The target was a bacterial DUF4406 domain-containing protein.

Target sequence: MSKPVVYIASPYTKGDVAMNTHFQCKTFDTLLTDGKVWPIAPLWSHFQHTVFPRPYADWIAYDQALLPLYDACLRLTAHLPQVGYTQTESSGADGEVETFKRLGKPVFYSVEELYRWVDSRNAG

Starting binder, the first baseline: RRTIIRIKLINPSGQTQTHHLFLDVDDDDDDGDEQRRISLEYLNFLRALAKLFGIRMFVEETEQ

Predicted starting complex, target first:
Amino acid sequence: MSKPVVYIASPYTKGDVAMNTHFQCKTFDTLLTDGKVWPIAPLWSHFQHTVFPRPYADWIAYDQALLPLYDACLRLTAHLPQVGYTQTESSGADGEVETFKRLGKPVFYSVEELYRWVDSRNAG
Amino acid sequence: RRTIIRIKLINPSGQTQTHHLFLDVDDDDDDGDEQRRISLEYLNFLRALAKLFGIRMFVEETEQ
């Protein structure tokens, strides 16, 4: 079993929180359904913060400590074209991308790019 | 015509959070209907979560 674990980095707080959350959940479900990767997203940290909030620095430390466990990053614009919603800017997602680069791990900016990488891994 | 919905959450420890979302009330096409549906489902999710964990939820609307 060599299915990679892929972290979804997309906006949450900046823009519309409902649209951003919907997009991230939909992306997670699509990746899981396609069966080529194991998706992971910061949705639990967002949920946990809603119920038992803590200083932002604690979440940064927690999330950063977990990133080395993952194989790749999928950095996406939160895009829901059927409702005309687009949100690209996210300092949190960009900070996560920089961590993956520092770890020498790949970063992809579309599902198509990610799947090409997965397919090339399996062929080799 | 744009409505800003400001959601304030206060947990049992007195800690607060604020979330924002937007509704375009003058948009009569299918895009506007779906946007409102997603926003309302998210609000319903937060209401259920607030009830479950004893979180006080306040919803304020502001038209522009």

Every structure described here, and every stated effect on binding, came from a prediction model; none was measured in a laboratory.

### Candidate 1: Y42G and L49M

Both substitutions fell on the binder's helix. Y42 had packed against V17, A18 and T21 of the target, and L49 against the target's F47. Logged Y42G with L49M. Predicted affinity for the target: worsened. The baseline stayed as it was. The model did not settle on a reliable placement, so no new contacts could be read. Glycine has no side chain to replace the tyrosine ring, which may explain the loss, but L49M was not separated from it.

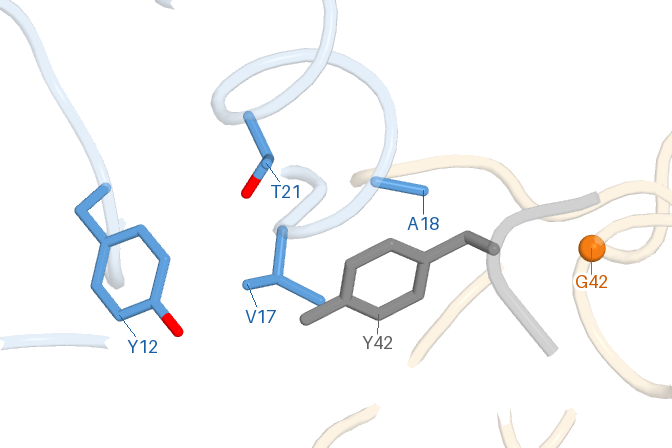
Y42G modelled onto the baseline's pose, with the old side chain in gray, the new residue in orange and target residues Y12, V17, A18 and T21 in blue. The close-ups each come from a single predicted structure, whose polar contacts are dashed; some don't hold up in repeat predictions, and the text doesn't count them.

### Candidate 2: Y42V

This substitution tested the same helix position alone, again replacing the tyrosine that lay on target residues V17, A18 and T21. Carrying Y42V, the binder was predicted to be weaker than the baseline, which was kept. Its contacts could not be assigned with confidence. Valine is hydrophobic but much smaller than tyrosine and has no ring, so it probably covered too little of this surface.

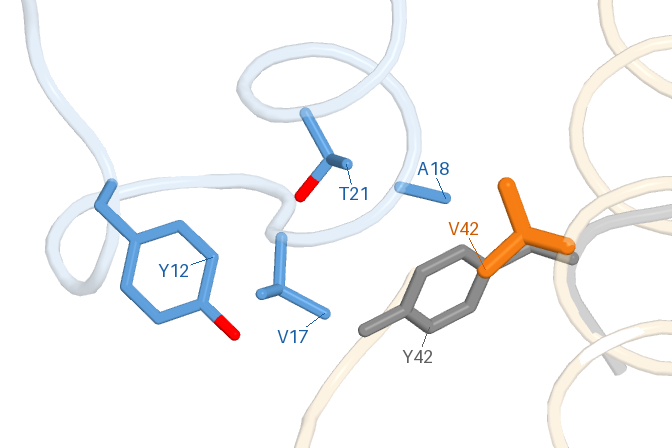
Y42V beside target residues Y12, V17, A18 and T21.

### Candidate 3: Q17N

Q17, on the binder's second strand, packed on the target's H49 and T50, and its side chain hydrogen-bonded to their backbone. Introduced into the binder, Q17N gave a predicted affinity that was conserved, and the baseline kept Q17. N17 held the hydrogen bonds to the backbone of H49 and T50 but packed on H49 and P53. Elsewhere, binder residue N11 gained a hydrogen bond to the backbone of V51. Asparagine carries the same amide group on a shorter side chain, which likely accounts for the similar result.

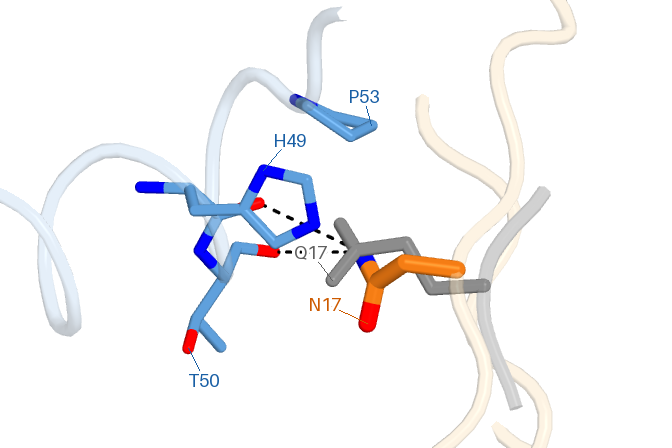
Q17N beside target residues H49, T50 and P53.

### Candidate 4: L21Q

L21, also on the second strand, made only marginal contact with the target's D16 and A18. Within the binder, the L21Q change was predicted to increase affinity for the target, and it was carried forward into the baseline. Q21 packed properly on both D16 and A18. A polar side chain probably suits the neighborhood of a charged aspartate better than leucine does.

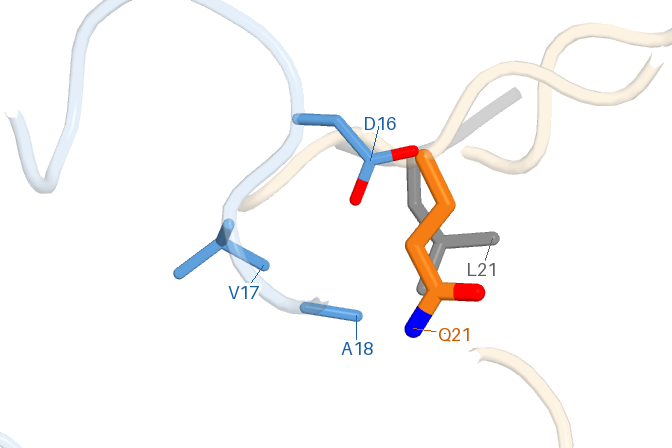
L21Q beside target residues D16, V17 and A18.

### Candidate 5: N11L

N11, on the binder's first strand, sat at the edge of contact with V51 and P53 of the target. Logged N11L. Predicted affinity: worsened, so the baseline kept N11. L11 actually packed more firmly on P53, and binder residue Y42 gained a hydrogen bond to the target's Y12. The contacts therefore do not explain the drop. The loss of a polar side chain here is one possible cause.

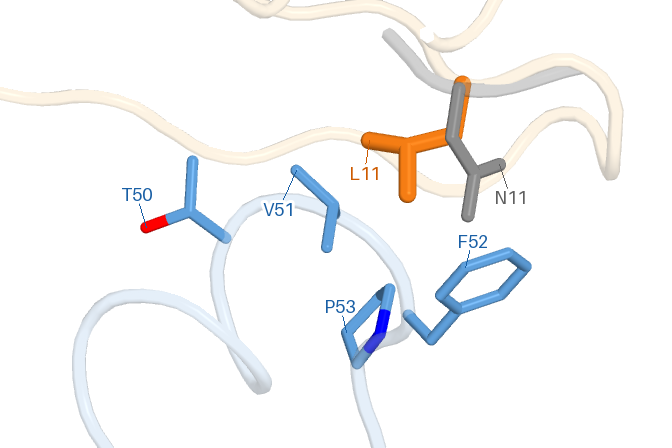
N11L beside target residues T50, V51, F52 and P53.

### Candidate 6: F22L and F53L

F22, on the second strand, packed on the target's G15 and D16, while its backbone hydrogen-bonded to D16. F53, toward the end of the helix, packed on V51 and F52. Carrying both substitutions, the binder was predicted to be far weaker than the baseline, which did not change. No dependable arrangement emerged from the model. Each change removed an aromatic ring, a plausible source of the loss, but the pair does not show which one mattered.

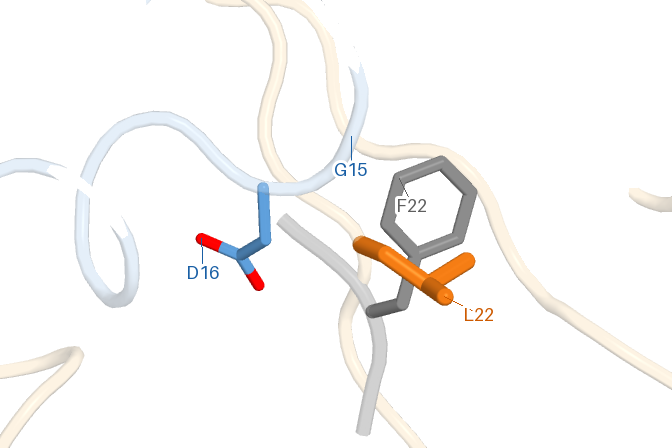
F22L beside target residues G15 and D16.

### Candidate 7: Q35K

Q35, on the helix, packed on the target's V83. Introduced into the binder, Q35K gave a predicted affinity about equal to the baseline's, and Q35 was retained. K35 packed on M19 as well as V83. Both side chains are long and flexible, so lysine could probably cover the same surface, while its added charge found no evident partner.

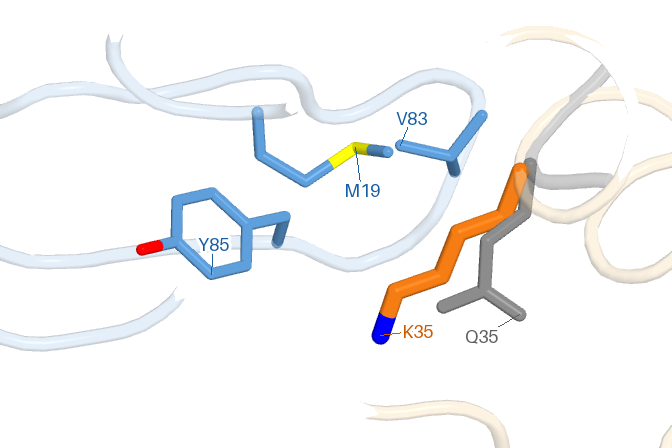
Q35K beside target residues M19, V83 and Y85.

### Candidate 8: N11W

This candidate returned to N11 on the first strand, with its light contacts to the target's V51 and P53. Within the binder, the N11W change was predicted to decrease affinity for the target by a large margin, and the baseline stood. The new side chain could not be placed reliably. Tryptophan is far bulkier than asparagine and mostly hydrophobic, so it was probably too large for this spot.

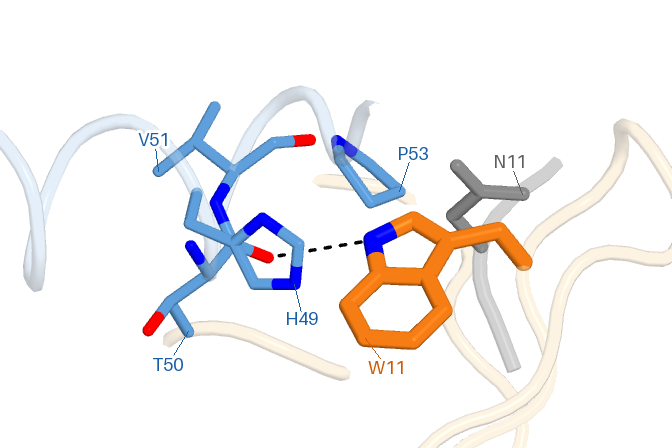
N11W beside target residues H49, T50, V51 and P53.

### Candidate 9: H19I and D31W

H19, on the second strand, packed on the target's Y12 and V17. D31, near the start of the helix, packed on Q82. Logged H19I with D31W. Predicted affinity: worsened, leaving the baseline in place. I19 kept V17 but lost Y12, whereas W31 spread over Q82, V83 and G84. Losing the aromatic ring beside Y12 may have cost more than the tryptophan gained, though the two effects were not isolated.

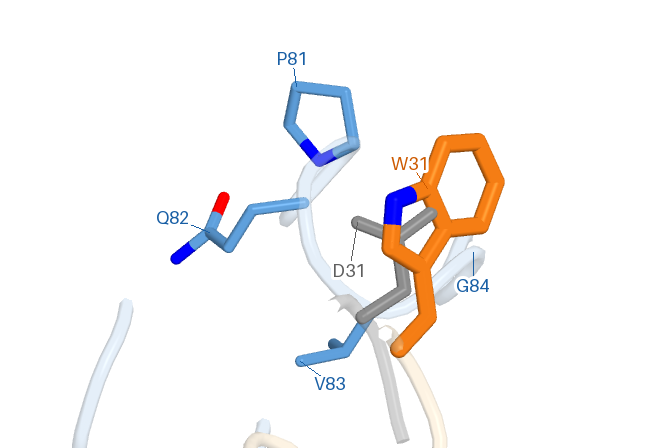
D31W beside target residues P81, Q82, V83 and G84.

### Candidate 10: H19N

Here H19, the neighbor of the target's Y12 and V17, was replaced alone. Carrying H19N, the binder was predicted to be weaker than the baseline, which still kept histidine. N19 touched V17 but no longer Y12, and binder residue Q21 lost its packing on D16. Asparagine has no aromatic ring to set against the tyrosine, the likeliest reason for the decline.

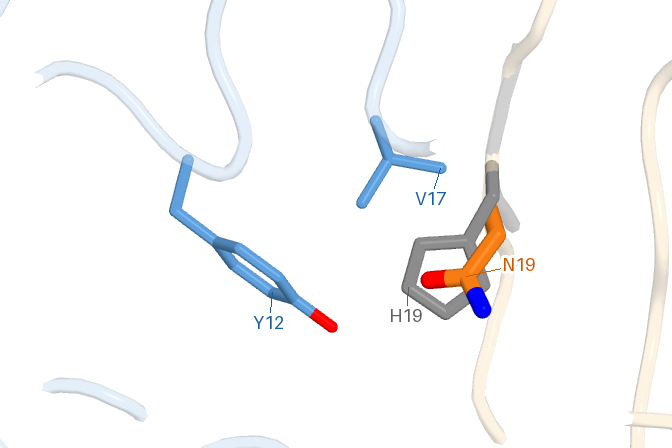
H19N beside target residues Y12 and V17.

### Candidate 11: I38S

I38, in the middle of the binder's helix, packed on the target's M19 and H22. Introduced into the binder, I38S gave a predicted affinity that was severely compromised, and the baseline was unchanged. The resulting interface was too uncertain to describe. Serine is small and polar, so it probably could not replace the hydrophobic cover that isoleucine gave M19.

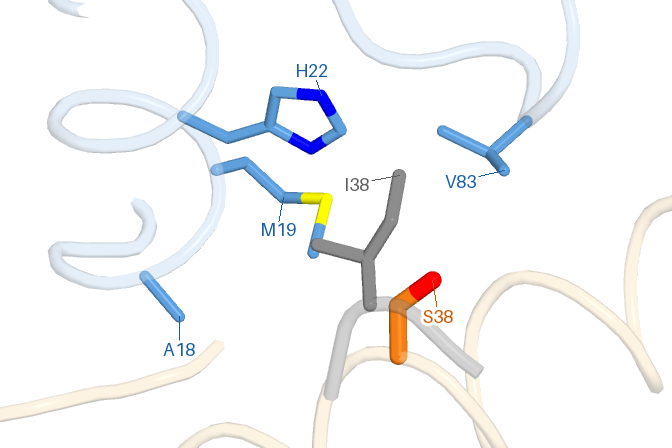
I38S beside target residues A18, M19, H22 and V83.

### Candidate 12: F22L and E34M

F22 packed on the target's G15 and D16, with its backbone hydrogen-bonded to D16; E34, on the helix, packed on V83. Within the binder, this pair of changes was predicted to leave affinity essentially unaltered, and neither was carried forward. L22 preserved every contact of F22, including the backbone hydrogen bond, and M34 reached Q82 as well as V83. Leucine is probably hydrophobic enough for this position, although opposing effects within the pair could also have canceled out.

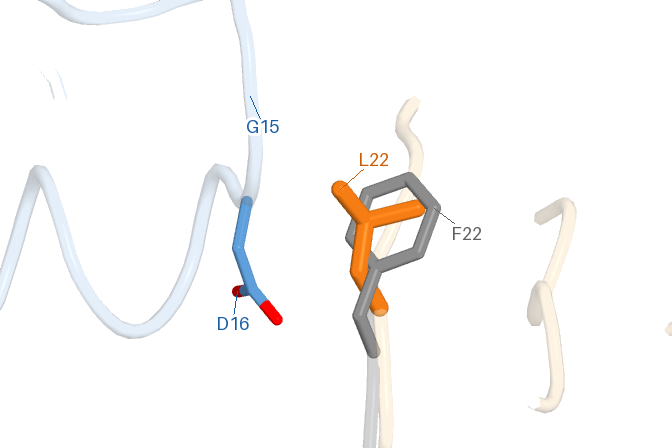
F22L beside target residues G15 and D16.

### Candidate 13: D31S and Y42L

D31 packed on the target's Q82, and Y42 on V17, A18 and T21. Logged D31S with Y42L. Predicted affinity: worsened, so the baseline held. The side chain of S31 hydrogen-bonded to the backbone of Q82, while L42 kept V17 and A18 but lost T21. The smaller, non-aromatic leucine is the likelier weak point, but the pair leaves that unproven.

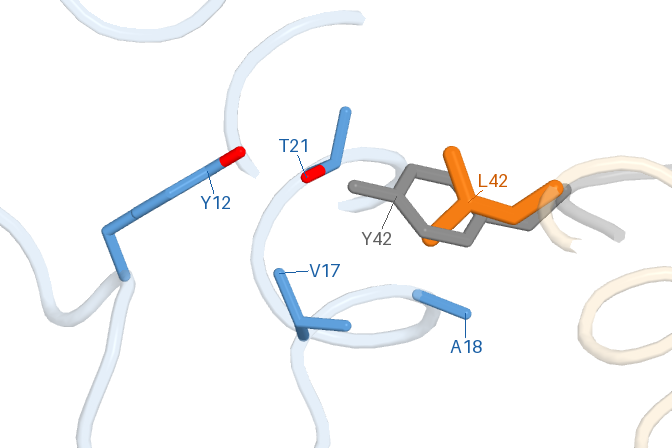
Y42L beside target residues Y12, V17, A18 and T21.

### Candidate 14: H19Y

H19 still packed on the target's Y12 and V17 in the baseline. Carrying H19Y, the binder was predicted to be stronger than the baseline, and the substitution was carried forward. Y19 packed on Y12, T13 and V17 and hydrogen-bonded to T50; binder residue Q17 also gained a hydrogen bond to H49. Tyrosine offers a larger aromatic ring plus a hydroxyl, which probably explains the wider contact.

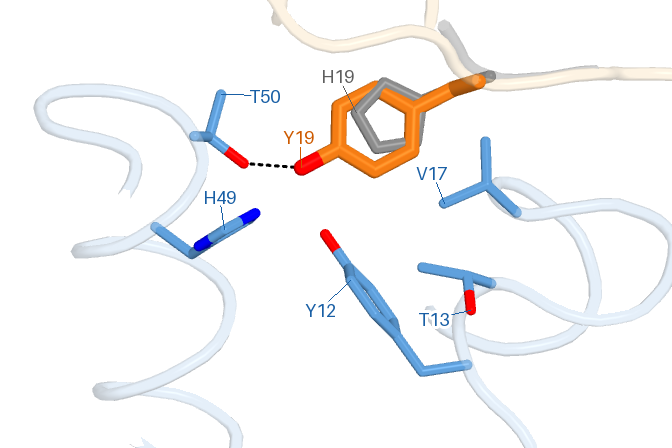
H19Y beside target residues Y12, T13, V17, H49 and T50.

### Candidate 15: D31A

D31 packed on the target's Q82 from the binder's helix. Introduced into the binder, D31A gave a predicted affinity that was improved, and alanine joined the baseline. A31 only grazed Q82 and V83. Elsewhere, Y42 gained a hydrogen bond to the target's Y12, while Y19 lost its packing on T13. The local contacts do not account for the gain; removing a negative charge that had no visible partner may have helped.

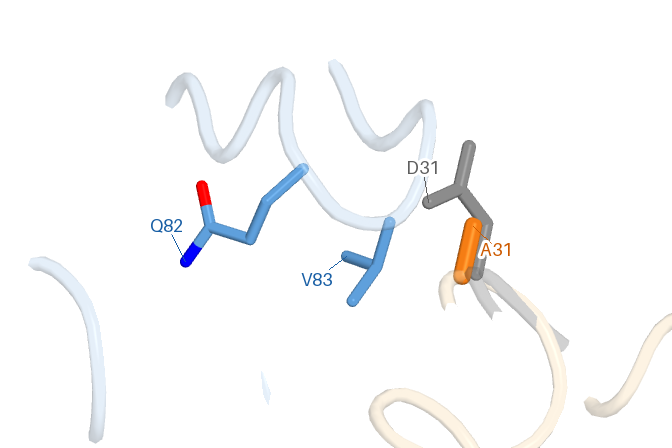
D31A beside target residues Q82 and V83.

### Candidate 16: H20N and Y42F

H20, on the second strand, paired backbone to backbone with the target's V17. Y42 packed on V17, A18 and T21 and now hydrogen-bonded to Y12. Within the binder, the two changes together were predicted to decrease affinity for the target, so the baseline kept both original residues. N20 retained the backbone pairing. F42 retained the packing but lost the hydrogen bond, and Q17 lost its packing on P53. The missing tyrosine hydroxyl is a reasonable suspect, though H20N was not tested alone.

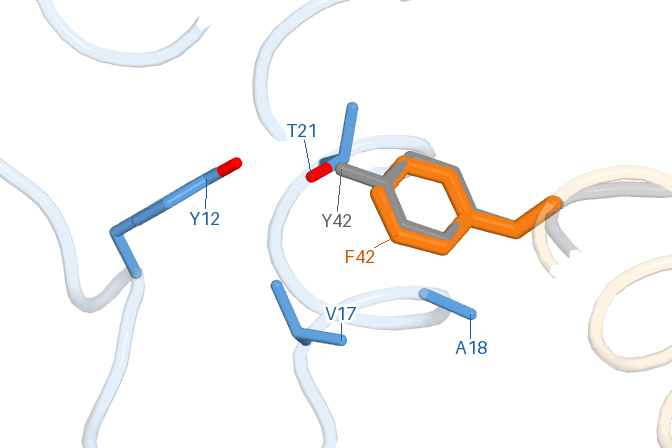
Y42F beside target residues Y12, V17, A18 and T21.

### Candidate 17: S13N and Q15S

S13, in a binder loop, had no steady contact with the target. Q15, on the second strand, packed on P53, and its side chain hydrogen-bonded to that residue's backbone. Logged S13N with Q15S. Predicted affinity: improved, and both substitutions were carried forward. N13 skimmed P53, and S15 packed on it without the hydrogen bond. N11 now packed on P53 and hydrogen-bonded to the backbone of T50, as did Q17. In exchange, Q17 lost its hydrogen bond to H49 and its packing on P53, and Y19 lost its hydrogen bond to T50. The shorter serine may have left N11 more room, but the contacts do not settle this, nor which substitution helped.

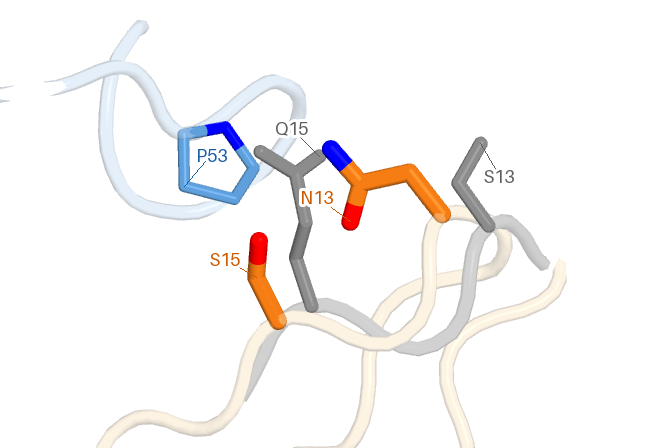
Q15S and S13N beside target residue P53.

### The final design

The last baseline was the best design overall, predicted to bind far more strongly than the starting binder. It carried S13N, Q15S, H19Y, L21Q and D31A.

Final binder: RRTIIRIKLINPNGSTQTYHQFLDVDDDDDAGDEQRRISLEYLNFLRALAKLFGIRMFVEETEQ

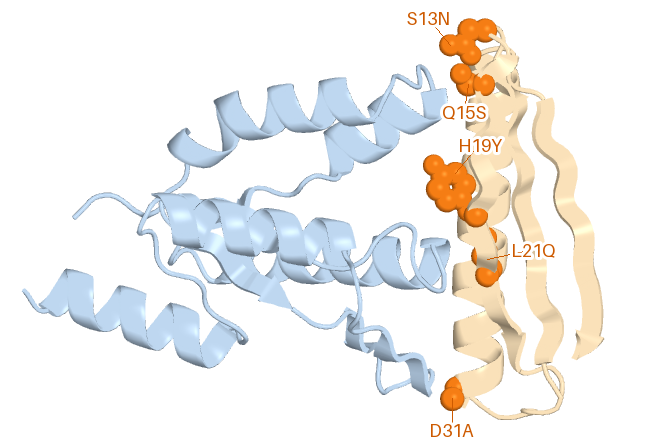
The whole final complex, with the target in pale blue, the binder in pale orange and the side chains that differ from the start as orange spheres.

### What this target wants from a binder

The predictions favor a helix that lays hydrophobic and aromatic side chains on the target. Position 42 favors tyrosine over V17, A18 and T21: every replacement lost ground, though only valine was tested alone. Position 38 needs a hydrophobic residue against M19 and H22, and serine there is best avoided. F45, L49 and F53 cover F47, V51 and F52; changes at 49 and 53 were tried only within losing pairs, so the case for keeping them is suggestive. Position 35 accepts glutamine or lysine, and position 31 favors a small, uncharged alanine.

On the strands, position 19 favors an aromatic residue beside Y12, with tyrosine ahead of histidine and asparagine behind both. Position 21 favors polar glutamine near D16. Position 17 wants an amide side chain that can reach the backbone around H49 and T50. Position 11 favors asparagine; leucine and bulky tryptophan both did worse. Position 22 may accept leucine as well as phenylalanine, with its backbone bonded to D16. Asparagine at 13 and serine at 15 are favored only as a pair.